# Designing a nanobody for a Micromonosporaceae sigma factor

The surface this nanobody covers is mostly helical, with a mix of hydrophobic, polar and charged side chains, and it takes in a loop near the target's N-terminus. The target is a sigma factor from Micromonosporaceae, or possibly one domain of it. Every structure and outcome here comes from computation, and none from measurement.

Target: MTDRYPAPPEGFADFVTARSAALLRSAWLLTGDAGRAEDLLQTVLAGAWRRWSTVVAAGHPEAYLRRALFTTYVSWWRRPVAGRVPGRHATGGHRTR

Starting nanobody: QVKLQQSGGGLVQPGGSLRLSCAASESISVLSSMGWYRQAPGNQRELVATIGFFGYANYADSVKGRFTISRDNAKNTVYLQMNNLEPGDTAVYYCNLGLRGPGGDSYAYWGQGTQVTVSS

Backbone model:
Amino acid sequence: MTDRYPAPPEGFADFVTARSAALLRSAWLLTGDAGRAEDLLQTVLAGAWRRWSTVVAAGHPEAYLRRALFTTYVSWWRRPVAGRVPGRHATGGHRTR
Amino acid sequence: QVKLQQSGGGLVQPGGSLRLSCAASESISVLSSMGWYRQAPGNQRELVATIGFFGYANYADSVKGRFTISRDNAKNTVYLQMNNLEPGDTAVYYCNLGLRGPGGDSYAYWGQGTQVTVSS
Repeated sequence: MTDRYPAPPEGFADFVTARSAALLRSAWLLTGDAGRAEDLLQTVLAGAWRRWSTVVAAGHPEAYLRRALFTTYVSWWRRPVAGRVPGRHATGGHRTR
Repeated sequence: QVKLQQSGGGLVQPGGSLRLSCAASESISVLSSMGWYRQAPGNQRELVATIGFFGYANYADSVKGRFTISRDNAKNTVYLQMNNLEPGDTAVYYCNLGLRGPGGDSYAYWGQGTQVTVSS
């Protein structure tokens, strides 16, 4: 019925704000690019939103997010337009690497 | 429902400066991008600048080096500092807030616009 932006889970925004520098640094170390780092982090956080209560209950939310950054980054390299070789954005048969 | 209140703008001579502000009525999600678009009469609305929650800014080529976007997350406000204004910068400037929801849903909100006129 409503197209109103949903309220985030309790504690989510505060946690992200408190850990933002560390999480962004982790994303930057994976991507090597500030714009891609922000995109990666926001993508991961949107996914974590749905699972936040479970993530917190497991006791290690920052470790969960760092793992999600890595796994999502690897998934980005498997997309049709992205190459598997760092520094190349499209591939023409470079899978031997 | 988020509302965006714009301020700033006005009439300025070429070479002058203006600062635009846009404040959101509620706390802005960490999954957000804010920015400005502009529209001159008879033209399509075009991107001027955007800034993500974590601070990455992007600019249209026509304004690089002259305009600076910034945001104050504690005040839910985005700013556009416009320097060395040219007649071609004359337009209505619209604030934009883009939000990402759970599962990648997208939400967009717009300010009502503010006139910037650069005239000799």

Residues are numbered sequentially along each chain, without an antibody numbering scheme. Each candidate carries mutations in the binder and is compared with the template, the best design so far.

## Leu31 to Met

Problem: What does Leu31 to Met, in CDR1, do to predicted affinity?

Solution: It lowers it. Leucine rests against the target's Leu45, Ala46 and Trp49. Methionine keeps these neighbours and also reaches Phe12 and Gln42, while binder Tyr56 loses its packing on target Glu38. A compact, branched side chain may suit this hydrophobic patch better than a flexible one.

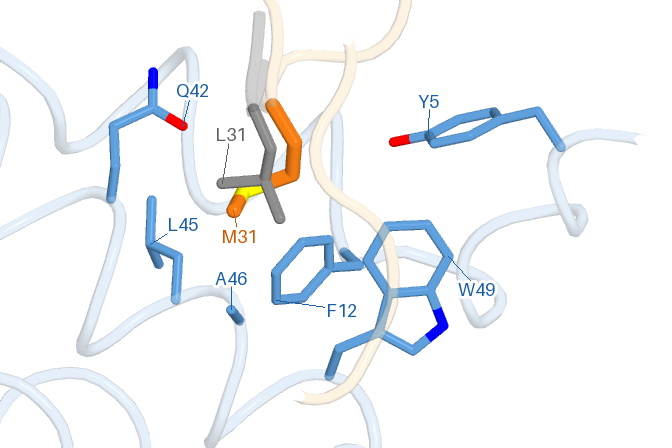
Leu31 to Met near target Phe12, Leu45 and Trp49, with the old side chain gray, the new one orange and target residues blue. Dashes in these pictures mark polar contacts in a single prediction; the text goes by what most predictions agree on, which may be fewer bonds.

## Gly101 to Tyr and Pro102 to Lys

Problem: Should Gly101 to Tyr and Pro102 to Lys, in CDR3, go into an affinity-maturation round?

Solution: No; they are predicted to undermine binding. Proline lies against the target's Pro6, Trp49 and Arg50, whereas lysine only grazes the like-charged Arg50. Tyrosine takes over Pro6 and Trp49, but the binder shifts and binder Arg100 loses its backbone hydrogen bond to target Tyr5. Either mutation could be responsible.

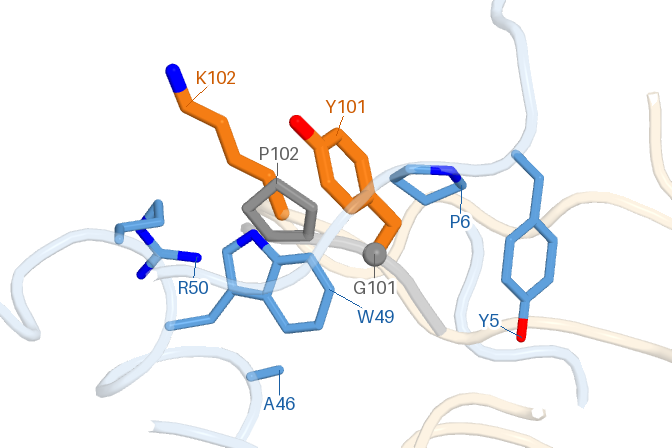
Gly101 to Tyr and Pro102 to Lys, with target Pro6, Trp49 and Arg50.

## Phe53 to Glu

Problem: Suppose CDR2 carried Phe53 to Glu. Would the model show a poorer binder?

Solution: Yes, a poorer one. Both residues hydrogen-bond to target Glu38 through the backbone, but binder Phe54 now loses its packing on target Leu45, and binder Tyr56 its packing on Glu38. A negative charge so near Glu38 may unsettle the loop.

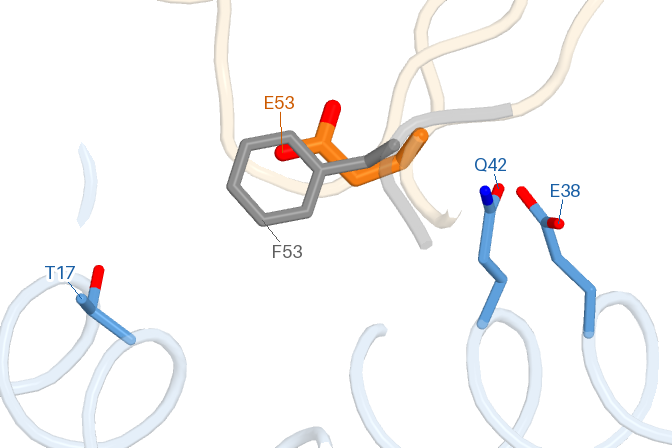
Phe53 to Glu, with target Thr17, Glu38 and Gln42.

## Gly101 to Asn

Problem: Explain what Gly101 to Asn does to modelled binding.

Solution: It impairs it. Glycine only brushes the target's Tyr5, Ala46 and Trp49, and asparagine sits just as loosely by Tyr5 and Pro6. Yet the binder moves, and its Ser32 and Arg100 lose contact with target Gln42. The loop may depend on glycine's small size or backbone freedom.

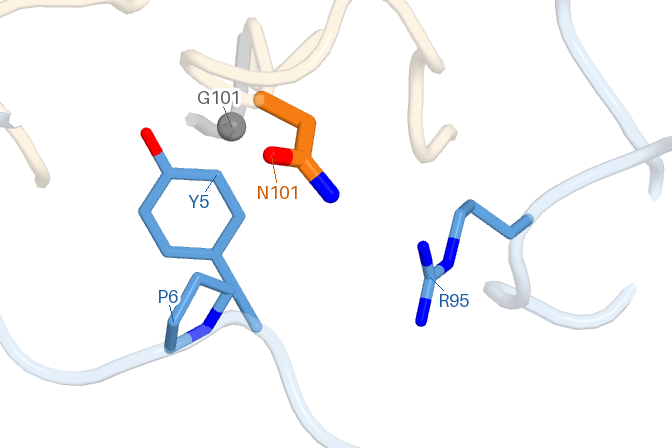
Gly101 to Asn near target Tyr5 and Pro6, with the old binder laid onto the new pose.

## Arg100 to Leu

Problem: Is Arg100 to Leu, in CDR3, expected to be deleterious to binding?

Solution: No, it is about neutral in the model, and the template stays. Leucine gives up arginine's hydrogen bond to target Thr43 but keeps the backbone bond to Tyr5 and the packing on Gln42. Binder Gly103 gains a backbone bond to target Ala46. Arginine's charged tip seems dispensable here.

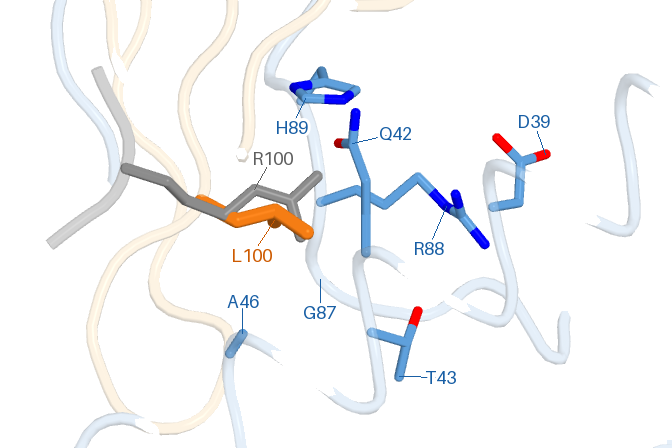
Arg100 to Leu, with target Asp39, Gln42 and Thr43.

## Ser32 to Leu and Tyr107 to Val

Problem: True or false: with Ser32 to Leu and Tyr107 to Val, predicted binding is weaker than the template's.

Solution: True, and by a wide margin. No reliable binding arrangement emerges. In the template, Ser32 in CDR1 makes a backbone hydrogen bond to target Gln42, and Tyr107 in CDR3 covers the target's Asp3, Tyr5 and Pro6. Leucine may crowd the first site, or valine may be too short for the second.

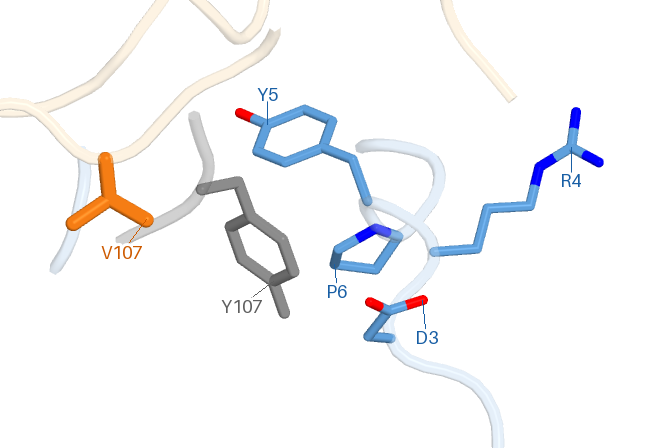
Tyr107 to Val near target Asp3, Tyr5 and Pro6, with the candidate laid onto the template's pose.

## Leu31 to Thr and Tyr107 to Asn

Problem: What do Leu31 to Thr and Tyr107 to Asn do to computed affinity?

Solution: They lower it sharply, and the binder cannot be placed with confidence. Small polar residues replace both the leucine on the target's Leu45 and Trp49 and the ring on its Tyr5 and Pro6. Lost hydrophobic packing is a plausible cause, at either site or both.

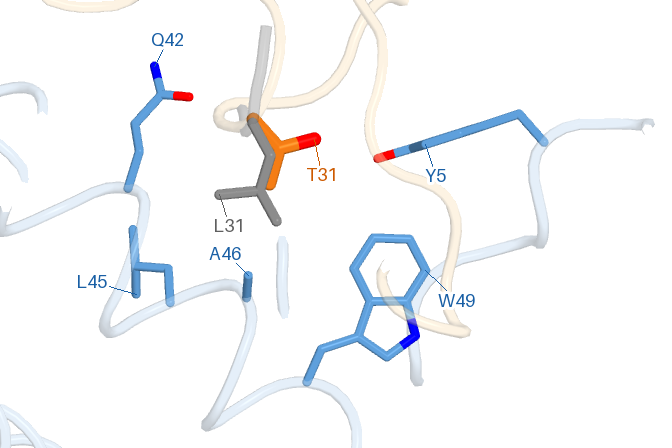
Leu31 to Thr near target Leu45, Ala46 and Trp49, with the candidate laid onto the template's pose.

## Arg100 to Leu and Gly101 to Tyr

Problem: Should Arg100 to Leu and Gly101 to Tyr be taken forward together?

Solution: No; predicted binding suffers badly. Leucine packs on target Ala46, where arginine used Gln42 and Thr43. Tyrosine, far bulkier than glycine, settles on target Tyr5 and Pro6, and binder Tyr107 loses both as the pose changes. Since Leu100 alone is neutral, suspicion falls on Tyr101 or the combination.

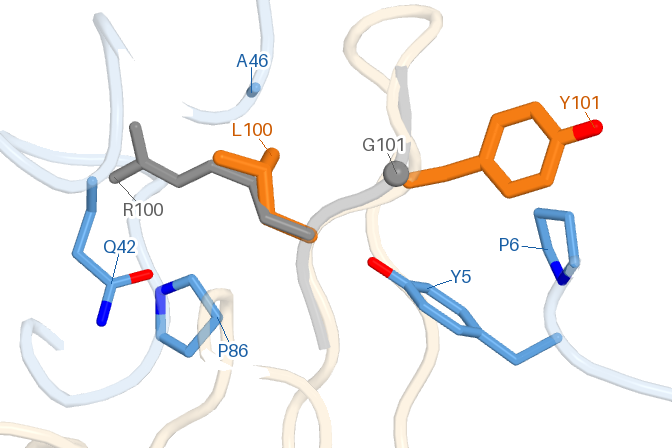
Arg100 to Leu and Gly101 to Tyr near target Tyr5, Pro6 and Ala46, with the old binder laid onto the new pose.

## Tyr56 to Ser and Ser106 to Lys

Problem: Suppose Tyr56 to Ser and Ser106 to Lys were present. Would the predicted binder be poorer?

Solution: No, better, and this candidate becomes the template. In CDR2, tyrosine spreads over the target's Ala34, Gly35 and Glu38. Serine concentrates on Glu38, keeping the backbone bond and adding a side-chain hydrogen bond, as suits a hydroxyl beside a carboxylate. Binder Gly103 also bonds to the backbone of target Ala46. Position 106 in CDR3 has no lasting contact before or after, but a contribution from lysine cannot be excluded.

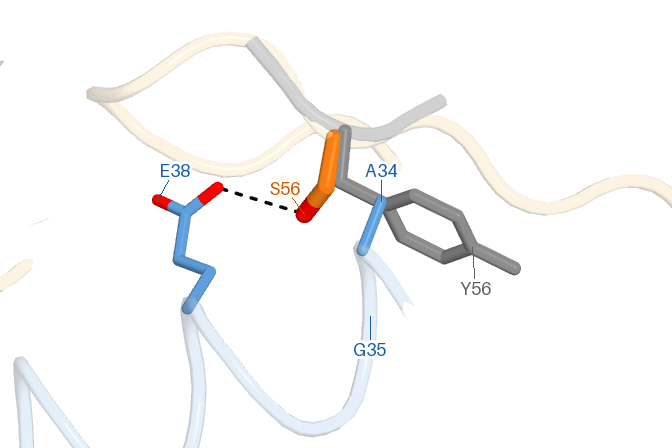
Tyr56 to Ser, with target Ala34, Gly35 and Glu38.

## Leu31 to Phe and Tyr109 to Arg

Problem: Explain how Leu31 to Phe and Tyr109 to Arg affect predicted binding.

Solution: They impair it greatly. Phenylalanine keeps the target's Leu45, Ala46 and Trp49 and trades Gln42 for Phe12. Position 109 in CDR3 goes from skimming target Tyr5 to skimming Asp3. Binder Ser29 loses its hydrogen bond to Tyr5, and binder Val30 leaves target Val16. The ring may fit less well than leucine, though arginine could share the blame.

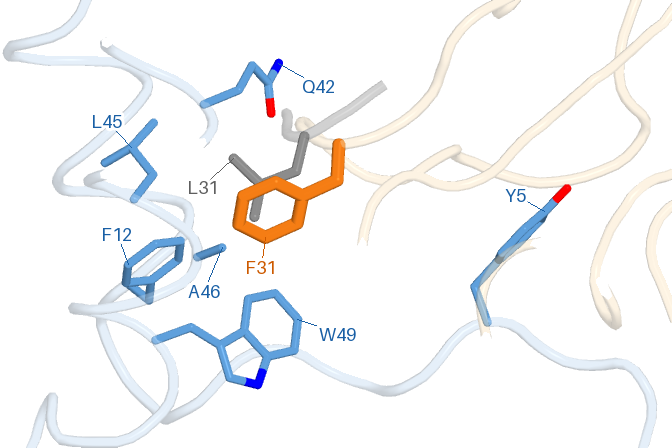
Leu31 to Phe, with target Phe12, Leu45 and Trp49.

## Ser32 to Lys and Arg100 to Lys

Problem: Are Ser32 to Lys and Arg100 to Lys deleterious to modelled binding?

Solution: Yes, severely; no trustworthy complex is predicted. In this template, Arg100 forms a salt bridge with target Asp39 and, like Ser32, contacts target Gln42. Position 100 tolerated leucine earlier, and both candidates that enlarge Ser32 lose a clear pose. That hints at crowding at position 32 without isolating it.

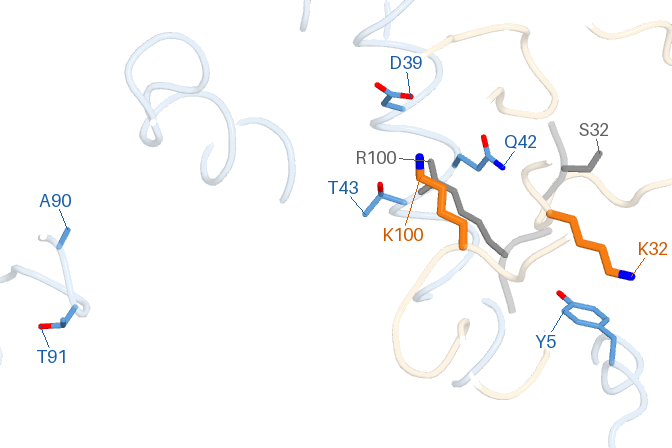
Ser32 to Lys and Arg100 to Lys, with target Asp39, Gln42 and Thr43.

## Leu99 to Ile and Pro102 to Asp

Problem: True or false: Leu99 to Ile with Pro102 to Asp is predicted to bind less tightly than the template.

Solution: True, much less tightly. Isoleucine in CDR3 packs on target Tyr5 as leucine does. Aspartate forms a salt bridge with target Arg50 but abandons proline's contact with Pro6, and binder Ser29 and Arg100 lose their hydrogen bonds to Tyr5. The new charge pair apparently cannot offset the disturbance, whichever mutation causes it.

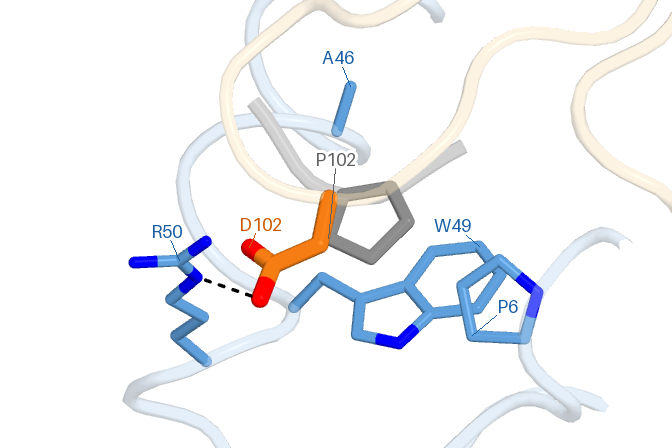
Pro102 to Asp, with target Pro6, Trp49 and Arg50.

## Gly103 to Tyr

Problem: What does Gly103 to Tyr, in CDR3, do to predicted affinity?

Solution: It raises it, giving a new template. Glycine's backbone bond to target Ala46 gives way to tyrosine packing on Arg50, and aromatic rings pair well with arginine's flat, charged end. Binder Phe54 also regains its packing on target Leu24. Binder Ser56 loses its side-chain bond to target Glu38, so that bond seems inessential.

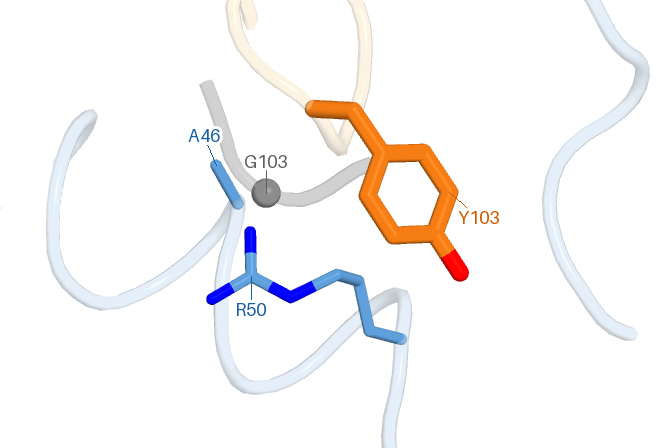
Gly103 to Tyr, with target Ala46 and Arg50.

## Ala108 to Asp

Problem: Should Ala108 to Asp, in CDR3, go into a maturation round?

Solution: It is optional; predicted binding seems unaffected, and the template keeps alanine. Neither residue stays in contact with the target, so the added charge presumably has little to act on.

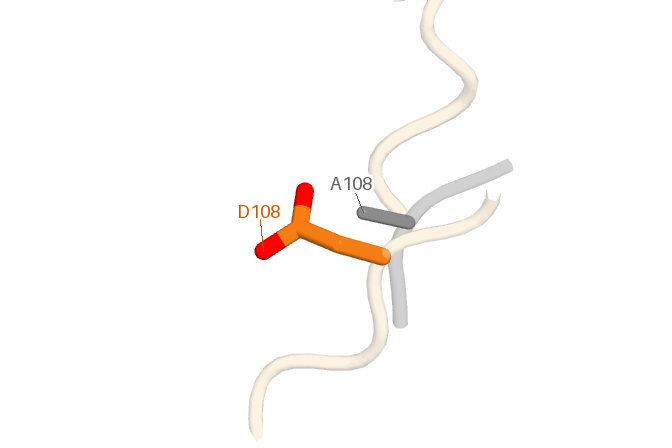
Ala108 to Asp, with no target residue close enough to draw.

## Ser33 to Thr and Asp105 to Glu

Problem: Suppose Ser33 to Thr and Asp105 to Glu were present. Would binding be expected to weaken?

Solution: No, it is predicted to strengthen, and both enter the template. Threonine in CDR1 lightly touches target Gln42, where serine has no regular contact. Position 105 in CDR3 has none with either acid. The contacts do not explain the gain.

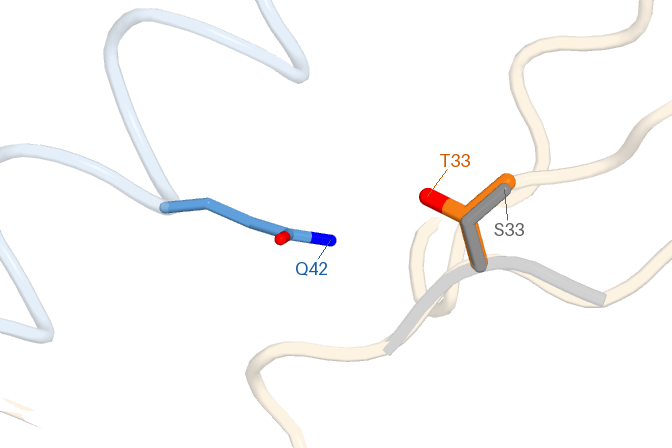
Ser33 to Thr, with target Gln42.

## Gly55 to Ser and Pro102 to Tyr

Problem: Explain the computed effect of Gly55 to Ser and Pro102 to Tyr on binding.

Solution: They impair it heavily. Serine in CDR2 keeps glycine's backbone bond to target Glu38. Tyrosine packs on the target's Pro6, Trp49 and Arg50 but lacks the backbone bond to Arg50 that proline makes in this template. So small a change in contacts hardly explains the drop; glycine, proline or both may set a needed loop shape.

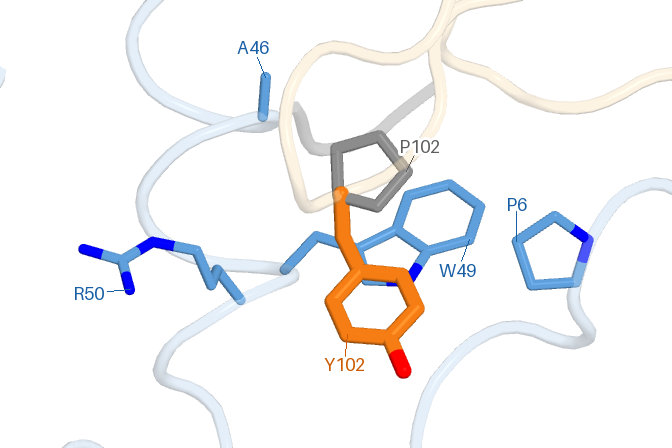
Pro102 to Tyr, with target Pro6, Trp49 and Arg50.

## Phe53 to Tyr and Ala57 to Thr

Problem: Are Phe53 to Tyr and Ala57 to Thr predicted to be deleterious?

Solution: No, they are roughly neutral, and the template is unchanged. Tyrosine keeps the backbone bond to target Glu38 and adds a hydrogen bond to Thr17. Position 57 in CDR2 makes no steady contact either way. The new bond may only repay the cost of taking the hydroxyl out of water.

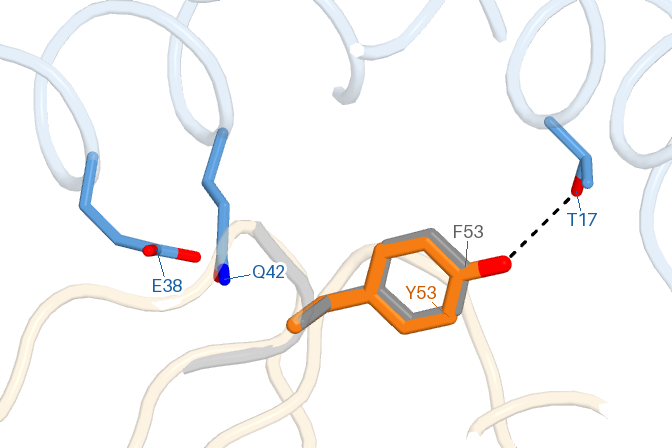
Phe53 to Tyr, with target Thr17, Glu38 and Gln42.

## What the target wants from a binder

The best design carries Ser33 to Thr, Tyr56 to Ser, Gly103 to Tyr, Asp105 to Glu and Ser106 to Lys. It fares far better than the start in prediction, and its interface is modelled with confidence.

Final nanobody: QVKLQQSGGGLVQPGGSLRLSCAASESISVLSTMGWYRQAPGNQRELVATIGFFGSANYADSVKGRFTISRDNAKNTVYLQMNNLEPGDTAVYYCNLGLRGPYGEKYAYWGQGTQVTVSS

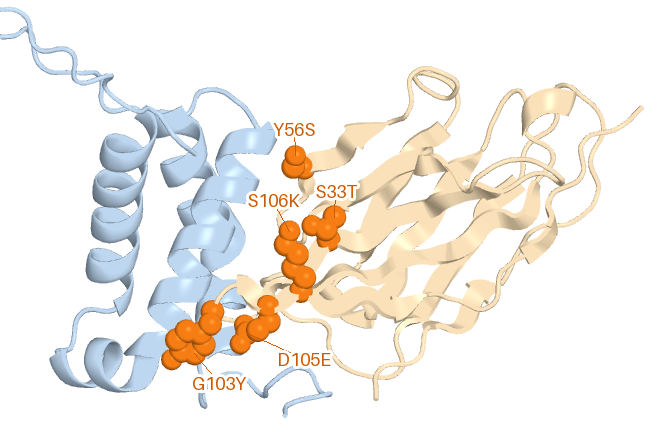
The final complex, with the target pale blue, the binder pale orange and side chains that differ from the start as orange spheres.

On the helices, the predictions favor binder Leu31 against the target's Leu45, Ala46 and Trp49. Binder Phe54, never mutated here, packs broadly among the target's Val16, Leu24, Leu41 and Leu45. The backbone of binder residues 53 to 56 holds target Glu38, with an uncharged ring at 53 and a small serine at 56. Binder Ser32, which bonds to target Gln42, probably needs to stay small.

The target's Tyr5 and Pro6 are held by binder Ser29, Leu99, Pro102, Tyr107 and the backbone of Arg100, whose side chain seems more replaceable. The predictions favor glycine at binder position 101, proline at 102 and tyrosine at 103, against target Arg50.

They disfavor a negative charge at binder position 53 and the side chains tried at 101. Replacing Ser32, Pro102 or Tyr107 also looks risky, although each was changed only alongside another mutation. Added contacts alone do not ensure a predicted gain, especially when the existing hold on target Tyr5 or Gln42 loosens.